# An antibody Fv against the sulfurtransferase TusA

TusA is a small bacterial protein that relays sulfur between enzymes.

Target sequence: MKQLELDARRLLCPLPVIKTQNKVAELSSGDLLKVICTDPGALSDIPAWARIHGHQIVESVEEGDEITITVRVGA

Starting Fv: VH: QVQLVQSGAEVKKPGASVKVSCKASGYTFTQSVIHWVRQAPGQGLEWMGWILPILDLANFAQIFQGRVTLTRDTSISTAYMDLNRLKSDDTAVYYCARSEIDEHSPSYFAMDVWGAGTTVTVSS VL: DIQMTQSPSSLSASVGDRVTITCQASQDKEMILNWYQQQPGKAPKLLIYDASYLHTGVPSRFSGSGSGTDFTFTISSLQPEDIGTYYCQQYYHSRTFGGGTKLEIK

The site comprises a loop from Arg10 to Pro14, the helix that follows it, and a second stretch from Thr38 to His53. Numbering is sequential along each chain, not by an antibody scheme. Antibody residues are labelled heavy or light, and unlabelled residues belong to TusA. All structures and binding effects described here are computed, and none has been measured.

## The helical face and the Cys13 loop

The first design pairs heavy L55V with light R95V and is predicted to weaken binding greatly relative to the starting Fv. In CDR-H2, heavy Leu55 lies against Val17 and Gln21, whereas the shorter valine trades Val17 for Trp49. In CDR-L3, valine cannot reproduce the hydrogen bond from light Arg95 to the Cys13 backbone. Either loss could matter, and the starting Fv remains the current lead.

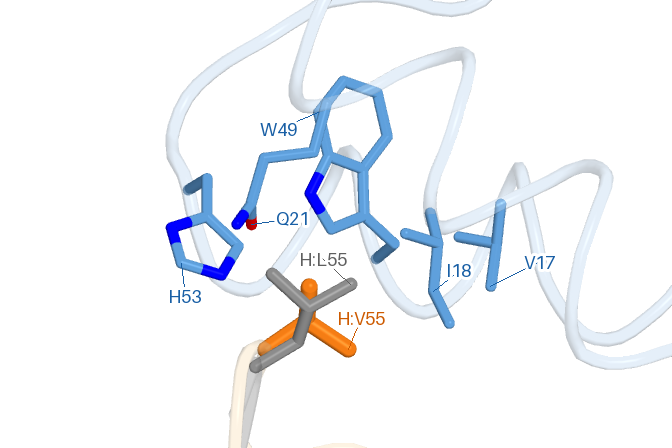
Heavy L55V near Val17, Gln21 and Trp49, with the old side chain gray, the new one orange and target residues blue. Throughout, dashed lines are the polar contacts of just the one model drawn; the text goes by what most predictions agree on, which may be fewer bonds.

Heavy I101V with light E30I is predicted to be beneficial. In CDR-H3, valine keeps the isoleucine's contact with Ile18 and adds Pro14. Light position 30 has no stable partner before or after, but neighbouring light Met31 now meets Leu12. Light Tyr91 and light Arg95 release the Cys13 backbone, and the tyrosine hydrogen-bonds to Asp39 instead. Both mutations enter the current lead.

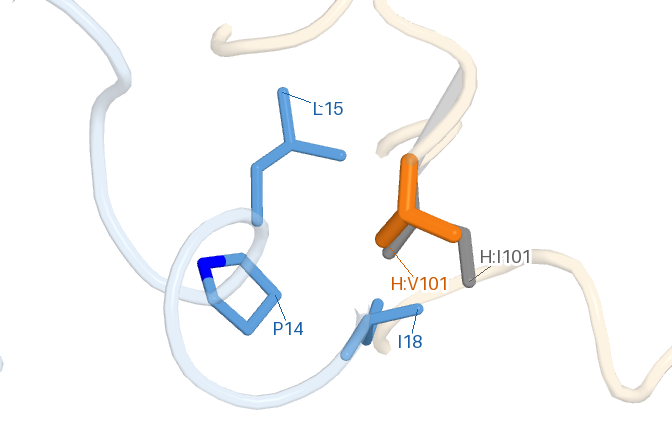
Heavy I101V beside Pro14, Leu15 and Ile18.

Combining heavy L52R and heavy D56E is predicted to weaken binding sharply. Heavy Leu52 covers Pro14 and Ile18; arginine gives up Ile18 and forms a salt bridge with Asp45. Heavy position 56 loses a marginal contact with Ile52, and light Tyr91 leaves Asp39. The new ion pair may be poor compensation for placing a charge on a nonpolar patch.

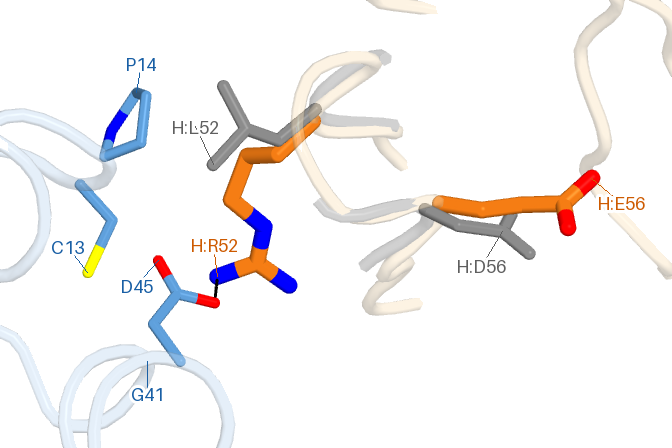
Heavy L52R and D56E near Pro14 and Asp45, with the old binder overlaid on the new pose.

Heavy V33L plus heavy L57V is predicted to be neutral, so the current lead stands. Either side chain at heavy position 33, in CDR-H1, rests on Pro14. Heavy Val57 retains Asp45 but exchanges Val17 and Ala48 for Trp49, suggesting some freedom among aliphatic residues here.

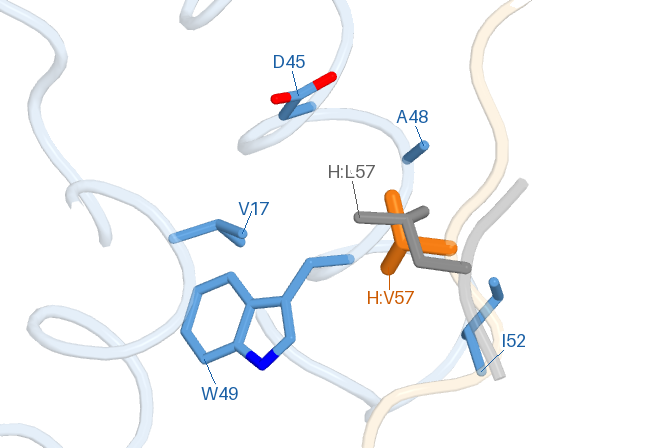
Heavy L57V among Val17, Asp45, Ala48 and Trp49.

## CDR-H2 and CDR-L3

A design with heavy L52I and light Y91W is predicted to be deleterious. Isoleucine touches Pro14 and Ile18 just as leucine does, though heavy Val101 slips off Pro14. Tryptophan keeps Leu12 but, lacking the tyrosine hydroxyl, loses Asp39, while light Arg95 regains the Cys13 backbone. The two mutations' effects cannot be separated.

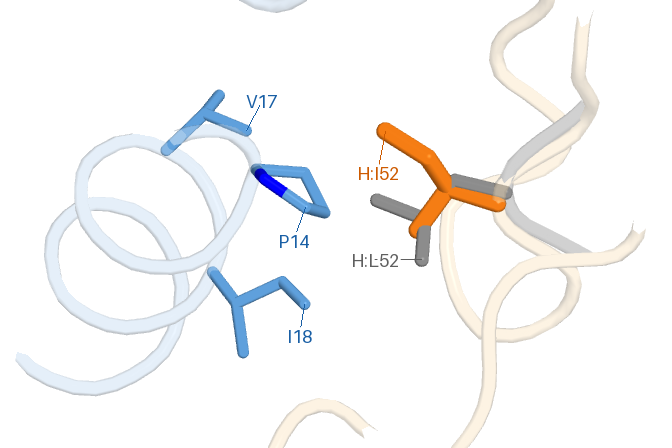
Heavy L52I beside Pro14, Val17 and Ile18.

Heavy W50T, L52I and D56P, together with light Y91I, are predicted to weaken binding. Threonine forfeits the broad contact of heavy Trp50 with Pro14 and Asp45, and light Ile91 leaves Asp39 and only grazes Leu12. Heavy positions 52 and 56 keep their partners. Removing two aromatic surfaces is a plausible cause.

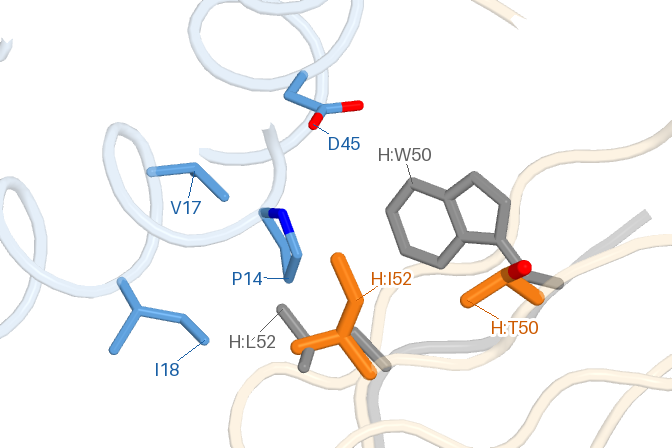
Heavy L52I and W50T near Pro14, Ile18 and Asp45.

Heavy V33L and L57V, now joined by light Y91S and Y92R, are predicted to strengthen binding. The heavy pair makes the same contacts as in its neutral design, so the gain probably involves the light pair. Light Ser91 largely withdraws from Leu12 and Asp39. Light Arg92 keeps the tyrosine's contact with Pro40, adds Leu12 and hydrogen-bonds to the Thr38 backbone, a task suited to its long stem and polar tip.

Nearby, light Lys29 forms a salt bridge with Asp65, light Ile30 meets Arg10, and the light His93 backbone bonds to Asp39. Some packing by heavy Leu55 and light Met31 is lost. All four mutations pass into the current lead.

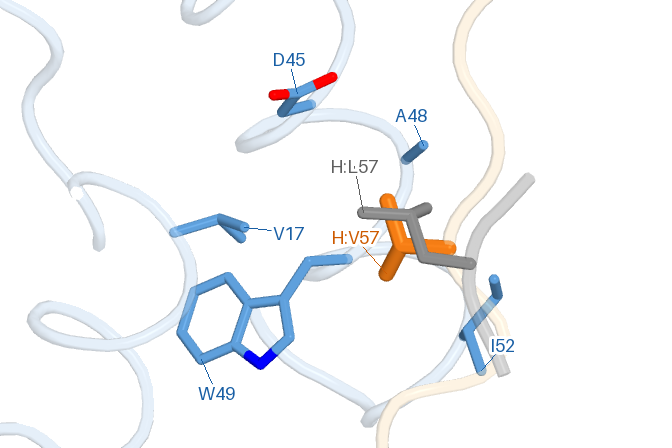
Heavy L57V beside Val17, Asp45, Ala48 and Trp49.

## The Leu12–Leu15 patch and the Gln21 edge

Heavy E103R, Y108G and F109G with light H93F are predicted to be strongly deleterious. The glycines remove the heavy Tyr108 ring from Leu15 and the heavy Phe109 ring from Leu12, Pro14 and Leu15. Charge reversal at heavy position 103 trades the Lys19 salt bridge for a hydrogen bond to the Cys13 backbone. Light Phe93 gains Pro40 but loses the bond to Asp39. Stripping CDR-H3 of both nonpolar cover and a complementary charge likely contributes.

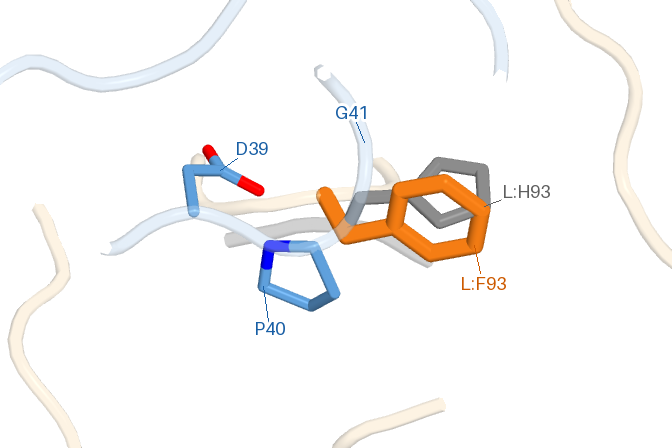
Light H93F beside Asp39, Pro40 and Gly41.

A large drop in binding is predicted for heavy L55Q and F109I with light R92Y and H93F. Glutamine adds hydrogen bonds to Gln21 and the Val17 backbone, but heavy Ile109 only brushes the patch that phenylalanine covers. The light chain loses its polar links to Thr38, Asp39 and Asp65. New hydrogen bonds need not be a net gain, since polar groups must shed water to form them.

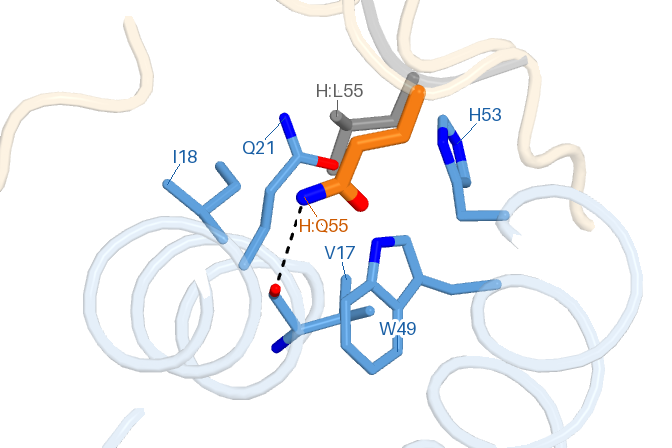
Heavy L55Q near Val17, Gln21, Trp49 and His53.

Heavy L52I, L55N and D56T plus light K29Y are predicted to weaken binding. Heavy Asn55 gains a hydrogen bond to Gln21 and contact with Trp49, while heavy positions 52 and 56 keep their partners. Light Tyr29 cannot form the Asp65 salt bridge, and neighbouring light-chain contacts with Arg10 and Leu12 lapse, which may explain the decline.

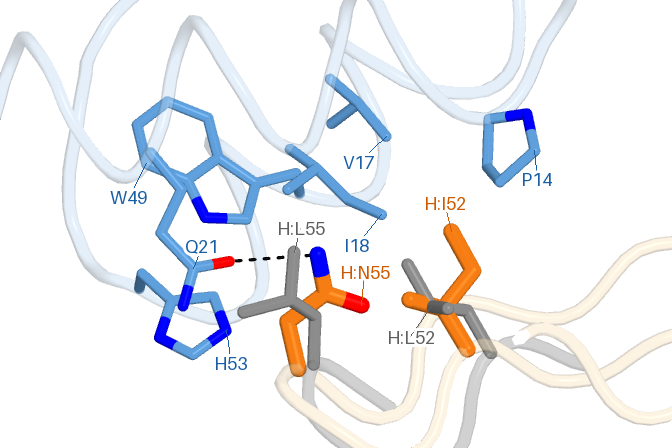
Heavy L55N and L52I near Pro14, Ile18, Gln21 and Trp49.

Pairing heavy L55G with light S91T is predicted to be highly deleterious. Glycine loses leucine's contact with Gln21 and its backbone hydrogen bond to His53. Heavy Ile54 moves onto Val17 and Gln21, but other CDR-H2 residues lose contacts with Ile18 and Asp45. Light Thr91 remains marginal, so a more flexible, displaced CDR-H2 is a reasonable explanation.

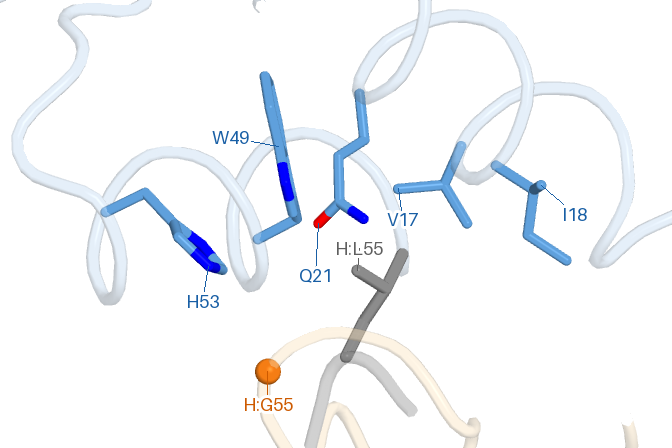
Heavy L55G near Val17, Gln21 and His53.

## The heavy-chain rim

Heavy V101I with heavy P106D is predicted to leave binding essentially unchanged. The restored isoleucine leaves Pro14 and only skims Leu15 and Ile18, while heavy position 106 stays clear of TusA. Valine thus appears dispensable in this background. The current lead is kept.

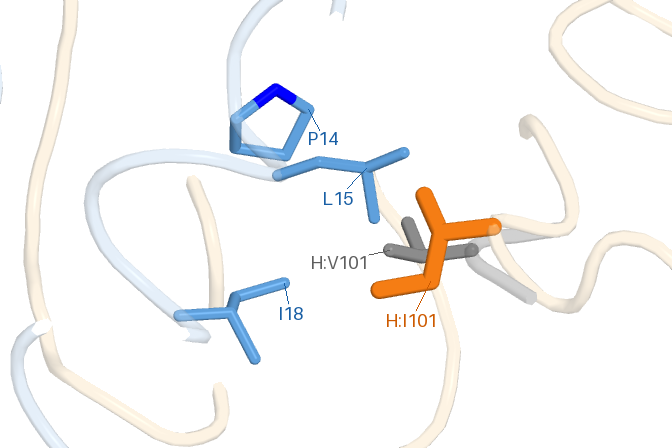
Heavy V101I near Pro14, Leu15 and Ile18.

Heavy Q31S and I54K together are predicted to be neutral and are not adopted. Neither position holds a lasting target contact before or after, so the added charge probably faces solvent.

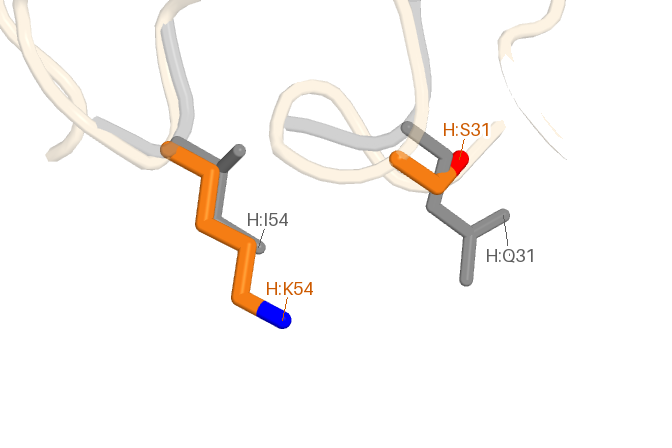
Heavy Q31S and I54K, with no target residue close enough to draw.

For heavy P106D with heavy S107I, the predicted effect is neutral. Old and new side chains alike have no settled partner on TusA, and the current lead stays.

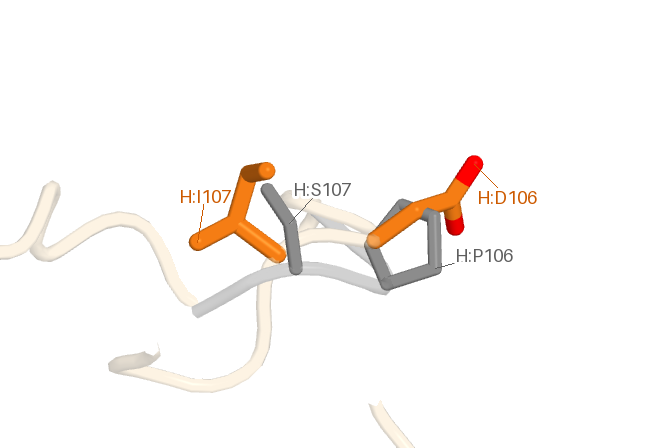
Heavy P106D and S107I, with no target residue near enough to show.

## Side-chain size and charge across the site

Heavy L55M with heavy F109L is predicted to have no appreciable effect, and neither is retained. Methionine, long and nonpolar, preserves the Gln21 contact and His53 backbone bond while adding Val17 and Ile18. Heavy Leu109 holds Leu12 but loses Pro14 and Leu15. Both may be tolerated, or a gain may offset a loss.

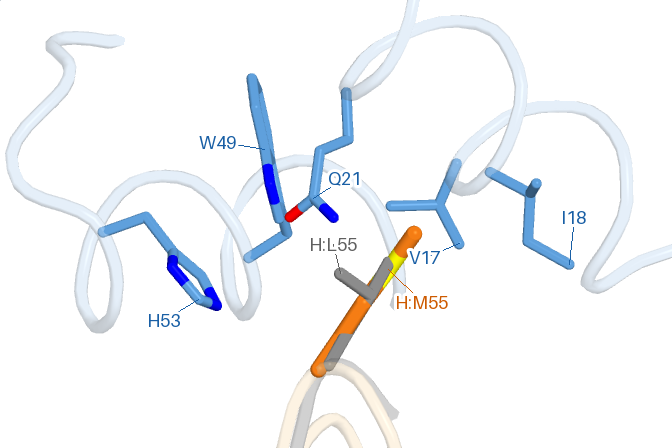
Heavy L55M among Val17, Ile18, Gln21 and His53.

Heavy D56K, V57Y and N59D with light I30L are predicted to weaken binding severely. Heavy Asn59 hydrogen-bonds to Asp45 and the Gly41 backbone; aspartate loses both bonds and sets a negative charge beside Asp45. That repulsion probably outweighs the new hydrogen bonds from heavy Tyr57 to Asp45. Heavy position 56 and light position 30 keep their contacts.

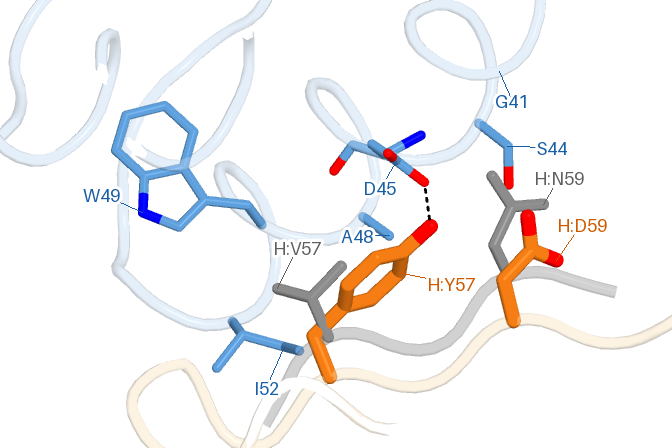
Heavy V57Y and N59D near Gly41, Asp45 and Ala48.

A design carrying heavy L33Y, D56I and F109W with light K29N is predicted to be markedly deleterious. Heavy Tyr33 still meets Pro14, and heavy Ile56 remains peripheral. Heavy Trp109 retains only Leu12, but so does leucine in a neutral design. Crowding by the larger rings, or the Asp65 salt bridge lost with light Lys29, may account for the difference.

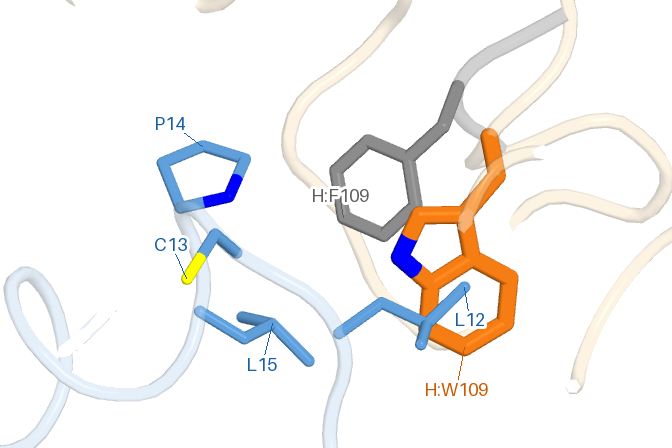
Heavy F109W beside Leu12, Pro14 and Leu15.

Heavy L52Y and L55T with light S91L and H93T are predicted to weaken binding greatly. The mutations replace residues that engage Pro14, Ile18, Gln21 and Asp39, but the modelled complex is too uncertain for new contacts or a cause to be assigned.

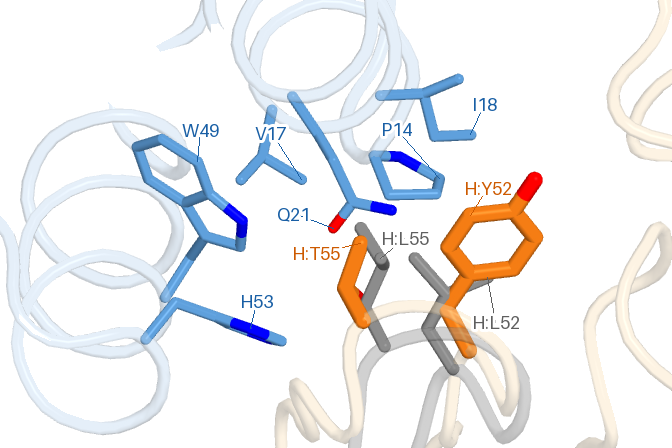
Heavy L55T and L52Y near Pro14, Ile18 and Gln21.

## What TusA asks of a binder

The best design carries heavy V33L, L57V and I101V with light E30I, Y91S and Y92R. It is predicted to bind far more strongly than the starting Fv, and its interface is modelled with confidence.

Best design: VH: QVQLVQSGAEVKKPGASVKVSCKASGYTFTQSLIHWVRQAPGQGLEWMGWILPILDVANFAQIFQGRVTLTRDTSISTAYMDLNRLKSDDTAVYYCARSEVDEHSPSYFAMDVWGAGTTVTVSS VL: DIQMTQSPSSLSASVGDRVTITCQASQDKIMILNWYQQQPGKAPKLLIYDASYLHTGVPSRFSGSGSGTDFTFTISSLQPEDIGTYYCQQSRHSRTFGGGTKLEIK

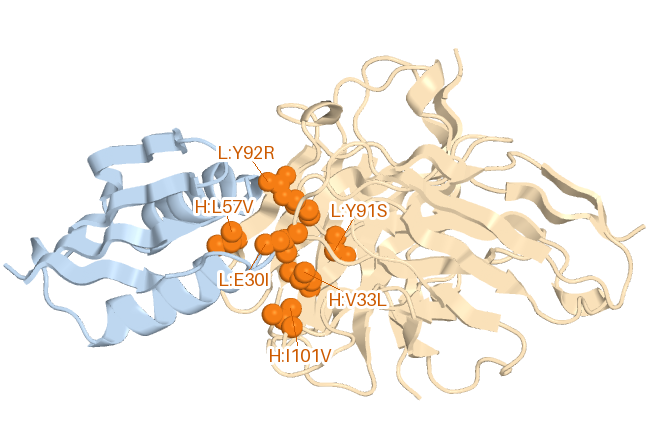
The whole complex, with TusA pale blue, the Fv pale orange and side chains that differ from the start as orange spheres.

The predictions favor a nonpolar centre. Heavy Leu33, Trp50, Leu52 and Val101 surround Pro14, heavy Tyr108 and Phe109 cover Leu15, and light Ile32 meets Leu12. Heavy position 55 suits leucine or methionine, and heavy position 57 valine or leucine.

Around that centre they favor matched polar partners: heavy Glu103 for Lys19, heavy Asn59 for Asp45 and light Lys29 for Asp65. In CDR-L3, a small light Ser91 accompanies light Arg92, His93 and Arg95, which bond to Thr38, Asp39 and Cys13, respectively. Heavy positions 31, 54, 106 and 107 appear permissive.

The predictions argue against replacing heavy Leu52, placing short or polar residues at heavy position 55, removing the central aromatic rings wholesale, setting an acid beside Asp45, or breaking the Asp65 salt bridge. Because every design changes several residues, these preferences are inferences from combinations.